Scientist: The target is an OB domain-containing protein from Actinomycetes, and the binder is a nanobody, numbered sequentially along its chain.

Target: MTDDDATTPLPLVRVREVLDGDVPDGTHVVAHGTLEDVTVKTNQQTGQWAMGRLVDGNDSIDFWMFPRAFARTGRSCVETAGPIAATACVSGPPERTALIINSIERIEPHP

Starting nanobody: EVQLVESGGGLVQPGGSLRLSCAASGGTFSDGIMGWFRQAPGKEREFVAAIDVRDGDPAYADSVKGRFTISADNSKNTAYLQMNSLKPEDTAVYYCAKIYGMSSPDWGQGTLVTVSS

The predicted pose of the binder on its target:
Amino acid sequence: MTDDDATTPLPLVRVREVLDGDVPDGTHVVAHGTLEDVTVKTNQQTGQWAMGRLVDGNDSIDFWMFPRAFARTGRSCVETAGPIAATACVSGPPERTALIINSIERIEPHP
Amino acid sequence: EVQLVESGGGLVQPGGSLRLSCAASGGTFSDGIMGWFRQAPGKEREFVAAIDVRDGDPAYADSVKGRFTISADNSKNTAYLQMNSLKPEDTAVYYCAKIYGMSSPDWGQGTLVTVSS
């Protein structure tokens, strides 16, 4: 049974690779990790949005999740601890890099 | 390196409107975050609004309460801040920013907005 996703999948990258400058600014990626230090903001005009850090092992990187991305993901997915896969765009030079998250999915096992 | 040039500030009466513009050059506009911050005398610079330039998705500080609208025009490499229902507490120097991780954006020179009778 063949999945056809092999022709279009975004590259899976490690946060360390992004921090080291191995993933160019503007690249669309998937990154795995856990969300930490998450701040959720609410604006009456646009709804909820969030900032925080994506942690991958001993590495972490700032993220932004704008309102439409937040809506695609769902509040409980953003606010519940546990492993996630983020579809994101790398933004900025290595020393100031962030991920602009387009969506997240919870991954990894239930006990 | 991105250069940012703001325009559109000025003096306006309470209840009035202004539109700020921020033209970006010398870098990549279309795949990042543009934003606006402001700094009133004696206060810290504070976040006002940001936009994911790729799809126009905006985020706002709660303090603007739906009175301001950020937008971007990728064909002109320009971000805008439409400010409506202005109040004296909106008086500040407004800075355009190209925003990344960490806390150090690239800044424009600032444009003064004064809301006074």

What is the site like?

Colleague: It spans strands, loops and a short helix. The target's Trp49, Trp64, Phe66 and Ile100 offer hydrophobic surface, with Asp25, Asp62, Arg68 and Arg96 around them. All structures and outcomes here are computed, with a model scoring the interface in place of any measurement. Mutated residues are the binder's, and their partners are the target's unless I say otherwise.

Scientist: What about Gly101 to Thr in CDR3? The glycine only grazes Asp62, Arg96 and Ala98.

Colleague: Computed binding is about level. Threonine rests against Asp62 and Arg96, but the binder gains a backbone hydrogen bond at Tyr100 and loses one at Met102, perhaps an even trade. The start remains the incumbent, our best so far.

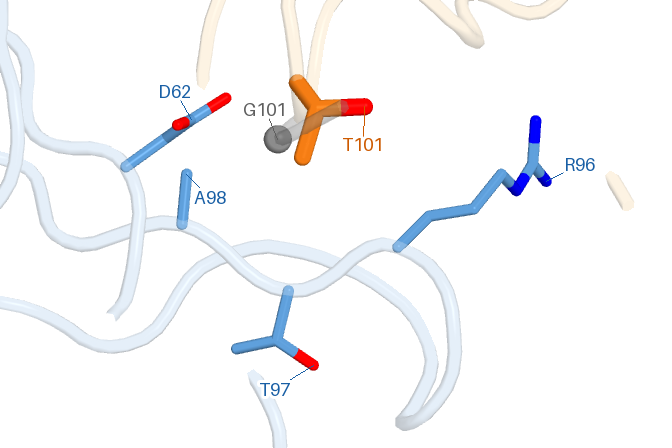
Gly101 to Thr near the target's Asp62 and Arg96, with the old side chain gray, the new one orange and target residues blue. Each close-up shows one of several predicted models, with close polar atoms joined by dashes; the text counts only contacts that most of the models share.

Scientist: Suppose Gly101 to Thr comes with Asp55 to Arg in CDR2 and Met102 to Arg in CDR3. Asp55 salt-bridges Arg68, and Met102's backbone bonds to Asp62.

Colleague: This candidate is far superior by the score and becomes the incumbent. Arg102 keeps the backbone bond, adds a salt bridge to Asp62 and lies against Met51 and Trp64. Arg55 reaches Asn102, despite the like charge of nearby Arg72. The added packing may help, but no single mutation can take the credit.

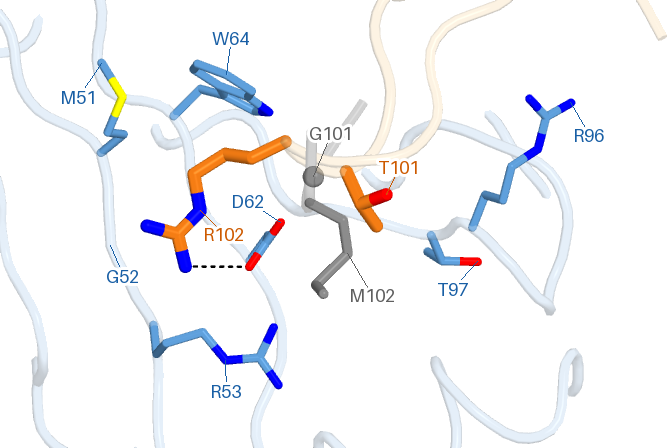
Met102 to Arg and Gly101 to Thr, overlaid near the target's Met51, Asp62, Trp64 and Arg96.

Scientist: And Asp31 to His in CDR1, where aspartate sits against Gly26 and Cys89?

Colleague: Computed binding goes up, so His31 is kept. It retains those contacts and hydrogen-bonds to Asp25 and the Gly26 backbone. A hydrogen-bond donor probably suits this acidic edge better than another carboxylate.

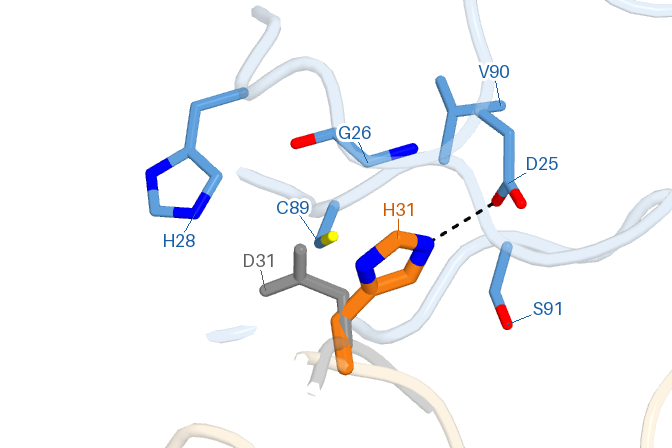
Asp31 to His beside the target's Asp25, Gly26 and Cys89.

Scientist: Asp57 in CDR2 touches Phe66, Pro67 and Arg68, and bonds to the backbone of Arg68 and Ala69. How does Asp57 to Gly fare?

Colleague: It is predicted to bind far more weakly, with no reliable placement on the target. Aspartate likely caps the exposed backbone NH groups at the start of the helix, which glycine cannot do.

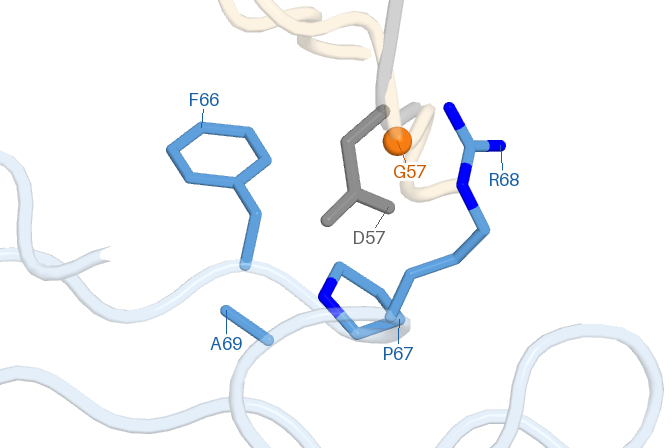
Asp57 to Gly, overlaid on the incumbent's pose beside the target's Phe66 through Ala69.

Scientist: Take Ile33 to Arg, Arg55 to Val and Asp106 to Gly together. Ile33 in CDR1 nestles against Trp64, Phe66 and Ile100. Arg55 contacts Arg68 and Asn102, and Asp106 in CDR3 salt-bridges Arg96.

Colleague: Computed binding goes down sharply, and the pose becomes uncertain. Forcing a charge into the hydrophobic patch is a plausible cause, though either other mutation could contribute.

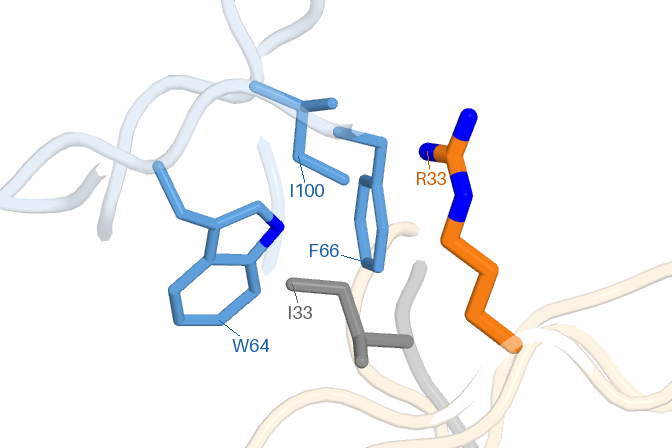
Ile33 to Arg by the target's Trp64, Phe66 and Ile100.

Scientist: What of Arg54 to Ala? This CDR2 arginine hydrogen-bonds to His28 and the Gly26 backbone.

Colleague: The score hardly moves, and the incumbent stays. Alanine makes no lasting contact, so the arginine's bonds seem dispensable.

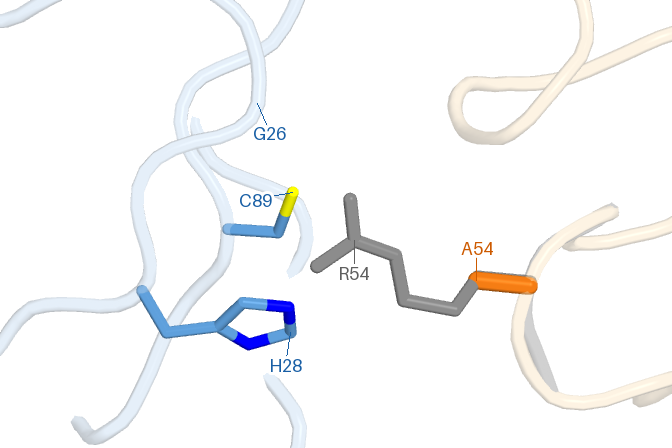
Arg54 to Ala near the target's Gly26, His28 and Cys89.

Scientist: Consider Ile51 to Leu, Arg55 to Tyr and Pro58 to Trp, all in CDR2. Ile51 brushes Phe66, and Pro58 skims Thr46 and Phe66 through Arg68. Arg55 touches Asn102 and has a backbone bond to Arg68.

Colleague: That candidate is inferior by the score. Leu51 remains marginal, Trp58 leans on Arg68, and Tyr55 bonds to His28 and touches Cys89 and Asn102. The lost Arg68 bond or the added bulk may be responsible, but the effects can't be separated.

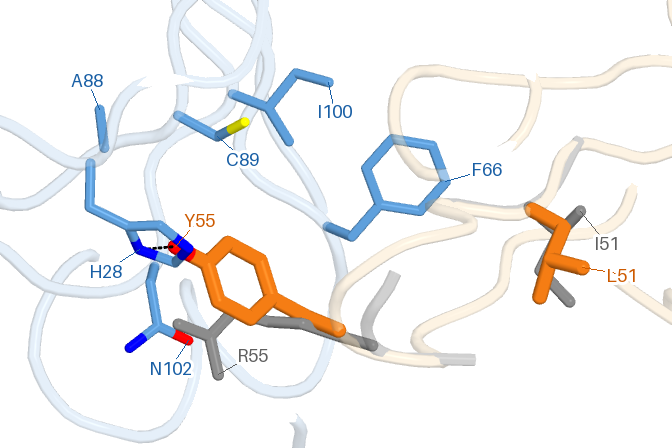
Arg55 to Tyr and Ile51 to Leu, with the target's His28, Phe66, Cys89 and Asn102.

Scientist: How about Arg102 to Ile? In the incumbent, arginine lies on Met51 and Trp64, its backbone bonded to Asp62.

Colleague: Predicted binding is essentially unchanged. Isoleucine preserves both the packing and the backbone bond, suggesting that positive charge is optional here.

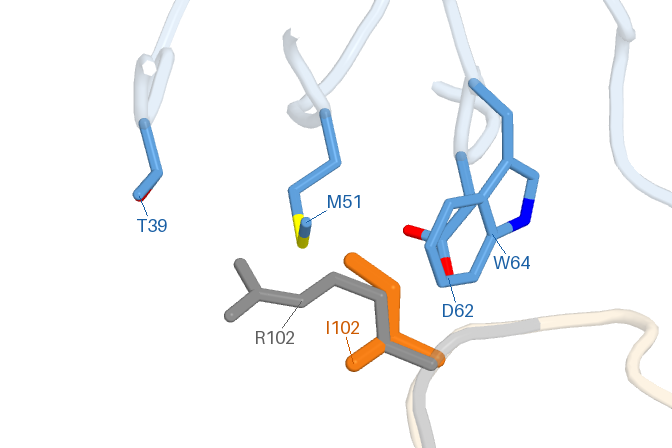
Arg102 to Ile among the target's Met51, Asp62 and Trp64.

Scientist: And Arg102 to Lys, from those same contacts?

Colleague: The two are comparable by the score, so arginine stays. Lysine salt-bridges Asp62 and bonds to the Gly52 backbone, but the retained packing and backbone bond probably matter more.

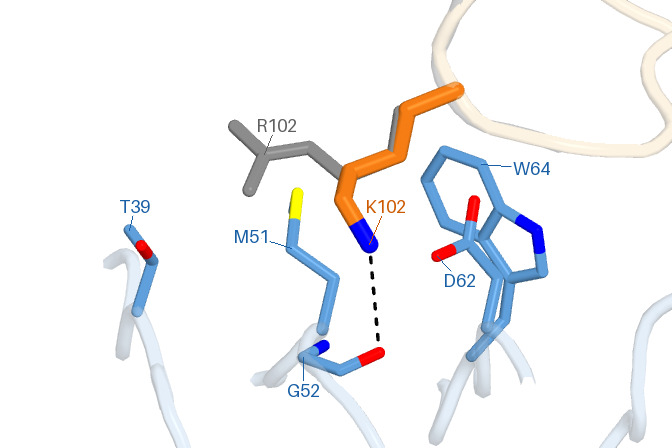
Arg102 to Lys near the target's Met51, Gly52, Asp62 and Trp64.

Scientist: What does Asp57 to Ala do, where aspartate bonds to the helix backbone?

Colleague: Computed binding goes down steeply, without a dependable pose. Alanine is less flexible than glycine, so loop floppiness alone seems unlikely to explain the earlier loss.

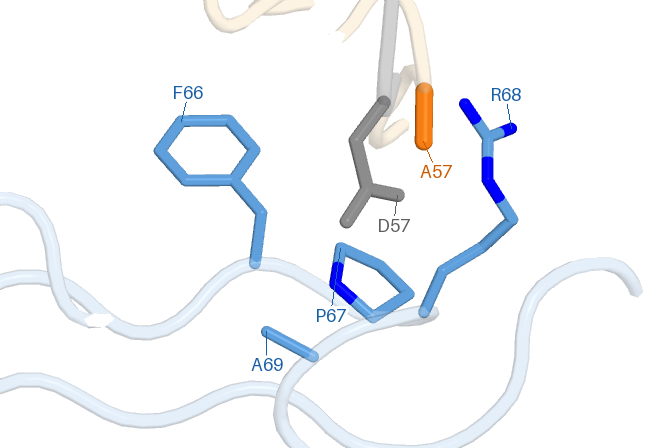
Asp57 to Ala, overlaid on the incumbent's pose by the target's Arg68 and Ala69.

Scientist: Ser104 in CDR3 rests on Arg96 and bonds to it through its backbone. What about Ser104 to Asp?

Colleague: Computed binding holds steady, and serine stays. Aspartate keeps those contacts and adds a salt bridge to Arg96, perhaps worth little because the binder's Asp106 already supplies one.

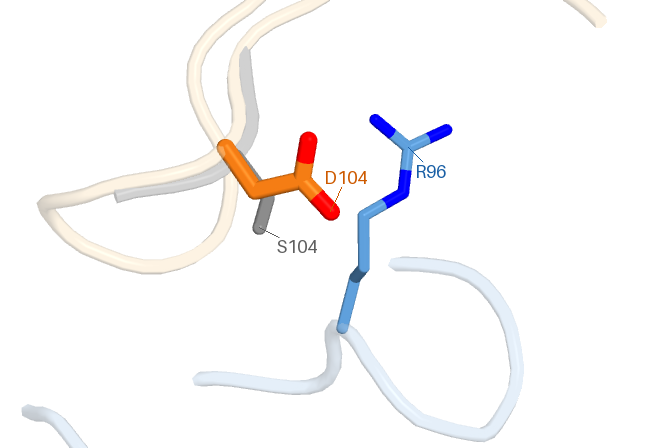
Ser104 to Asp beside the target's Arg96.

Scientist: And Asp57 to Leu, at that same contact with Phe66 and the helix?

Colleague: It is far inferior by the score, and no trustworthy pose emerges. Leucine roughly matches aspartate's shape but cannot accept hydrogen bonds, which points to the carboxylate as the important feature.

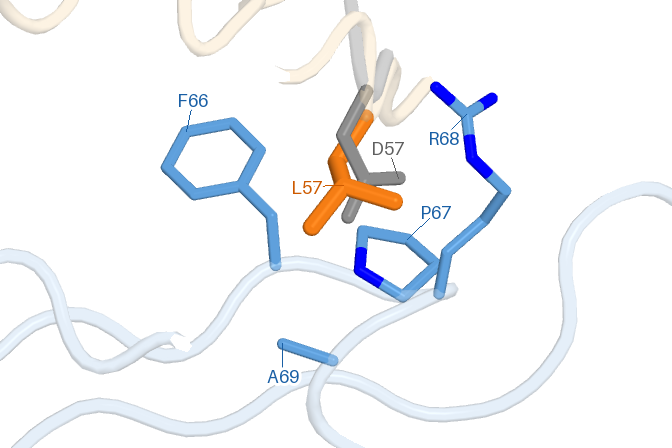
Asp57 to Leu, overlaid on the incumbent's pose near the target's Phe66 through Ala69.

Scientist: Ala50 in CDR2 touches Phe66. What happens with Ala50 to Val?

Colleague: It is predicted to bind about as tightly, leaving the incumbent in place. Valine also reaches Trp49, but the binder's Ala59 loses touch with Phe66, so packing may simply be redistributed.

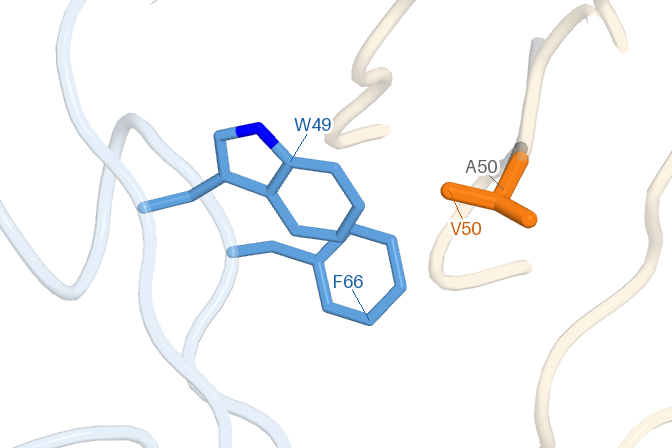
Ala50 to Val by the target's Trp49 and Phe66.

Scientist: What about Pro105 to Ala in CDR3, where proline has only a glancing contact with Arg96?

Colleague: The candidate is predicted to bind more tightly and becomes the incumbent. Ala105's backbone bonds to Arg96, while the binder's Ser104 now does so through its side chain. Removing the proline ring probably lets the loop settle around that arginine.

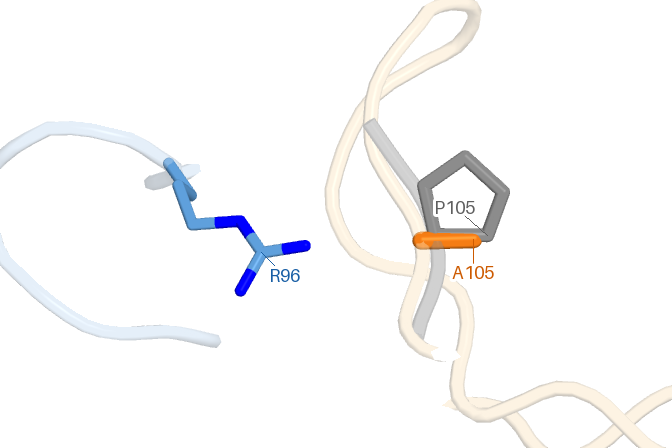
Pro105 to Ala next to the target's Arg96.

Scientist: Now take Arg55 to Asp, Thr101 to Gly and Arg102 to Phe. Arg55 contacts Arg68 and Asn102, and Thr101 touches Asp62 and Arg96. Arg102, besides its packing, here salt-bridges Asp37 and Asp62.

Colleague: Computed binding goes down a long way. Asp55 keeps the backbone bond to Arg68 but loses Asn102, and Gly101 forms a backbone bond with Arg96. Phe102 packs similarly, without salt bridges. Since Thr101 alone and Ile102 were neutral, position 55 is a suspect, but phenylalanine or the combination could be responsible.

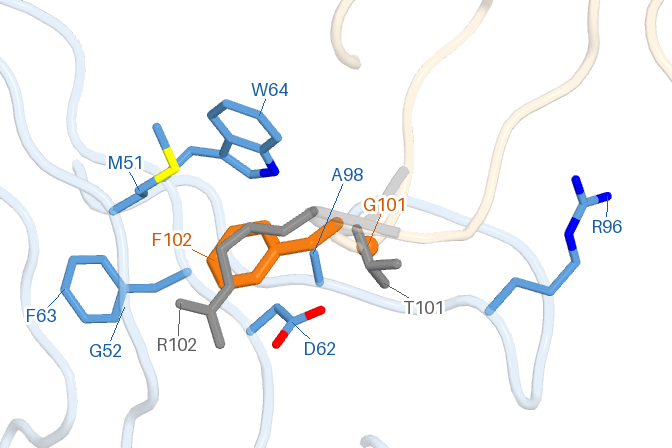
Arg102 to Phe and Thr101 to Gly near the target's Met51, Asp62, Trp64 and Arg96.

Scientist: And Gly32 to Pro in CDR1? The glycine just skirts Ser91 and Ile100.

Colleague: It is predicted to bind more weakly. Proline presses on Ile100, but the binder's His31 loses its bonds to Asp25 and Gly26, probably because the stiffer backbone displaces it.

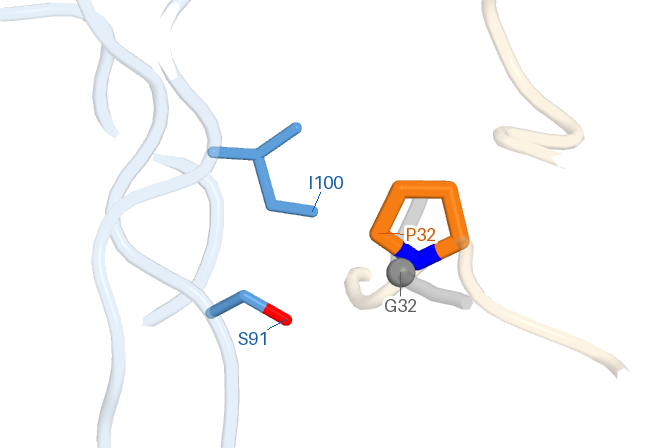
Gly32 to Pro near the target's Ser91 and Ile100.

Scientist: Which design is best overall?

Colleague: The one carrying Asp31 to His, Asp55 to Arg, Gly101 to Thr, Met102 to Arg and Pro105 to Ala. It is far superior to the start by the score, with a confidently predicted interface.

Final nanobody: EVQLVESGGGLVQPGGSLRLSCAASGGTFSHGIMGWFRQAPGKEREFVAAIDVRRGDPAYADSVKGRFTISADNSKNTAYLQMNSLKPEDTAVYYCAKIYTRSSADWGQGTLVTVSS

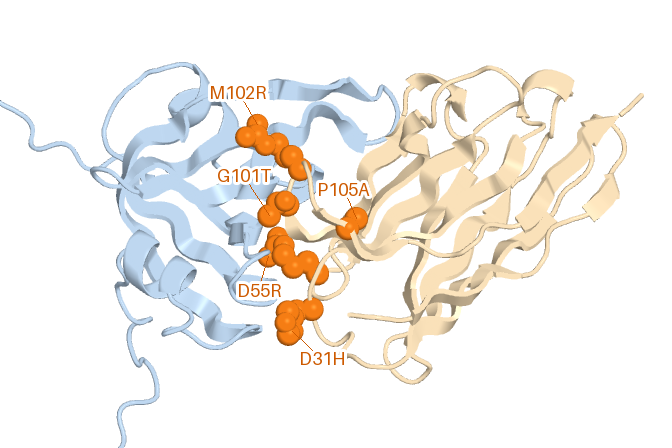
The final complex, with the target pale blue, the binder pale orange and side chains that differ from the start as orange spheres.

Scientist: So what does this target want from a binder?

Colleague: The predictions most clearly favor Asp57, bonded to the start of the target's helix. They also favor His31 facing Asp25, and Ala105 in a loop that surrounds Arg96 with hydrogen bonds and Asp106's salt bridge. Position 102 takes arginine, lysine or isoleucine against Met51 and Trp64. Hydrophobic Ile33 on the aromatic patch and Arg55 by Asn102 look worth keeping, though neither is tested alone.

The predictions argue against nonpolar replacements for Asp57, proline at 32 or 105 and, less certainly, charge at 33 or extra aromatic bulk in CDR2. Added contacts at 50 and 104 bring no computed gain.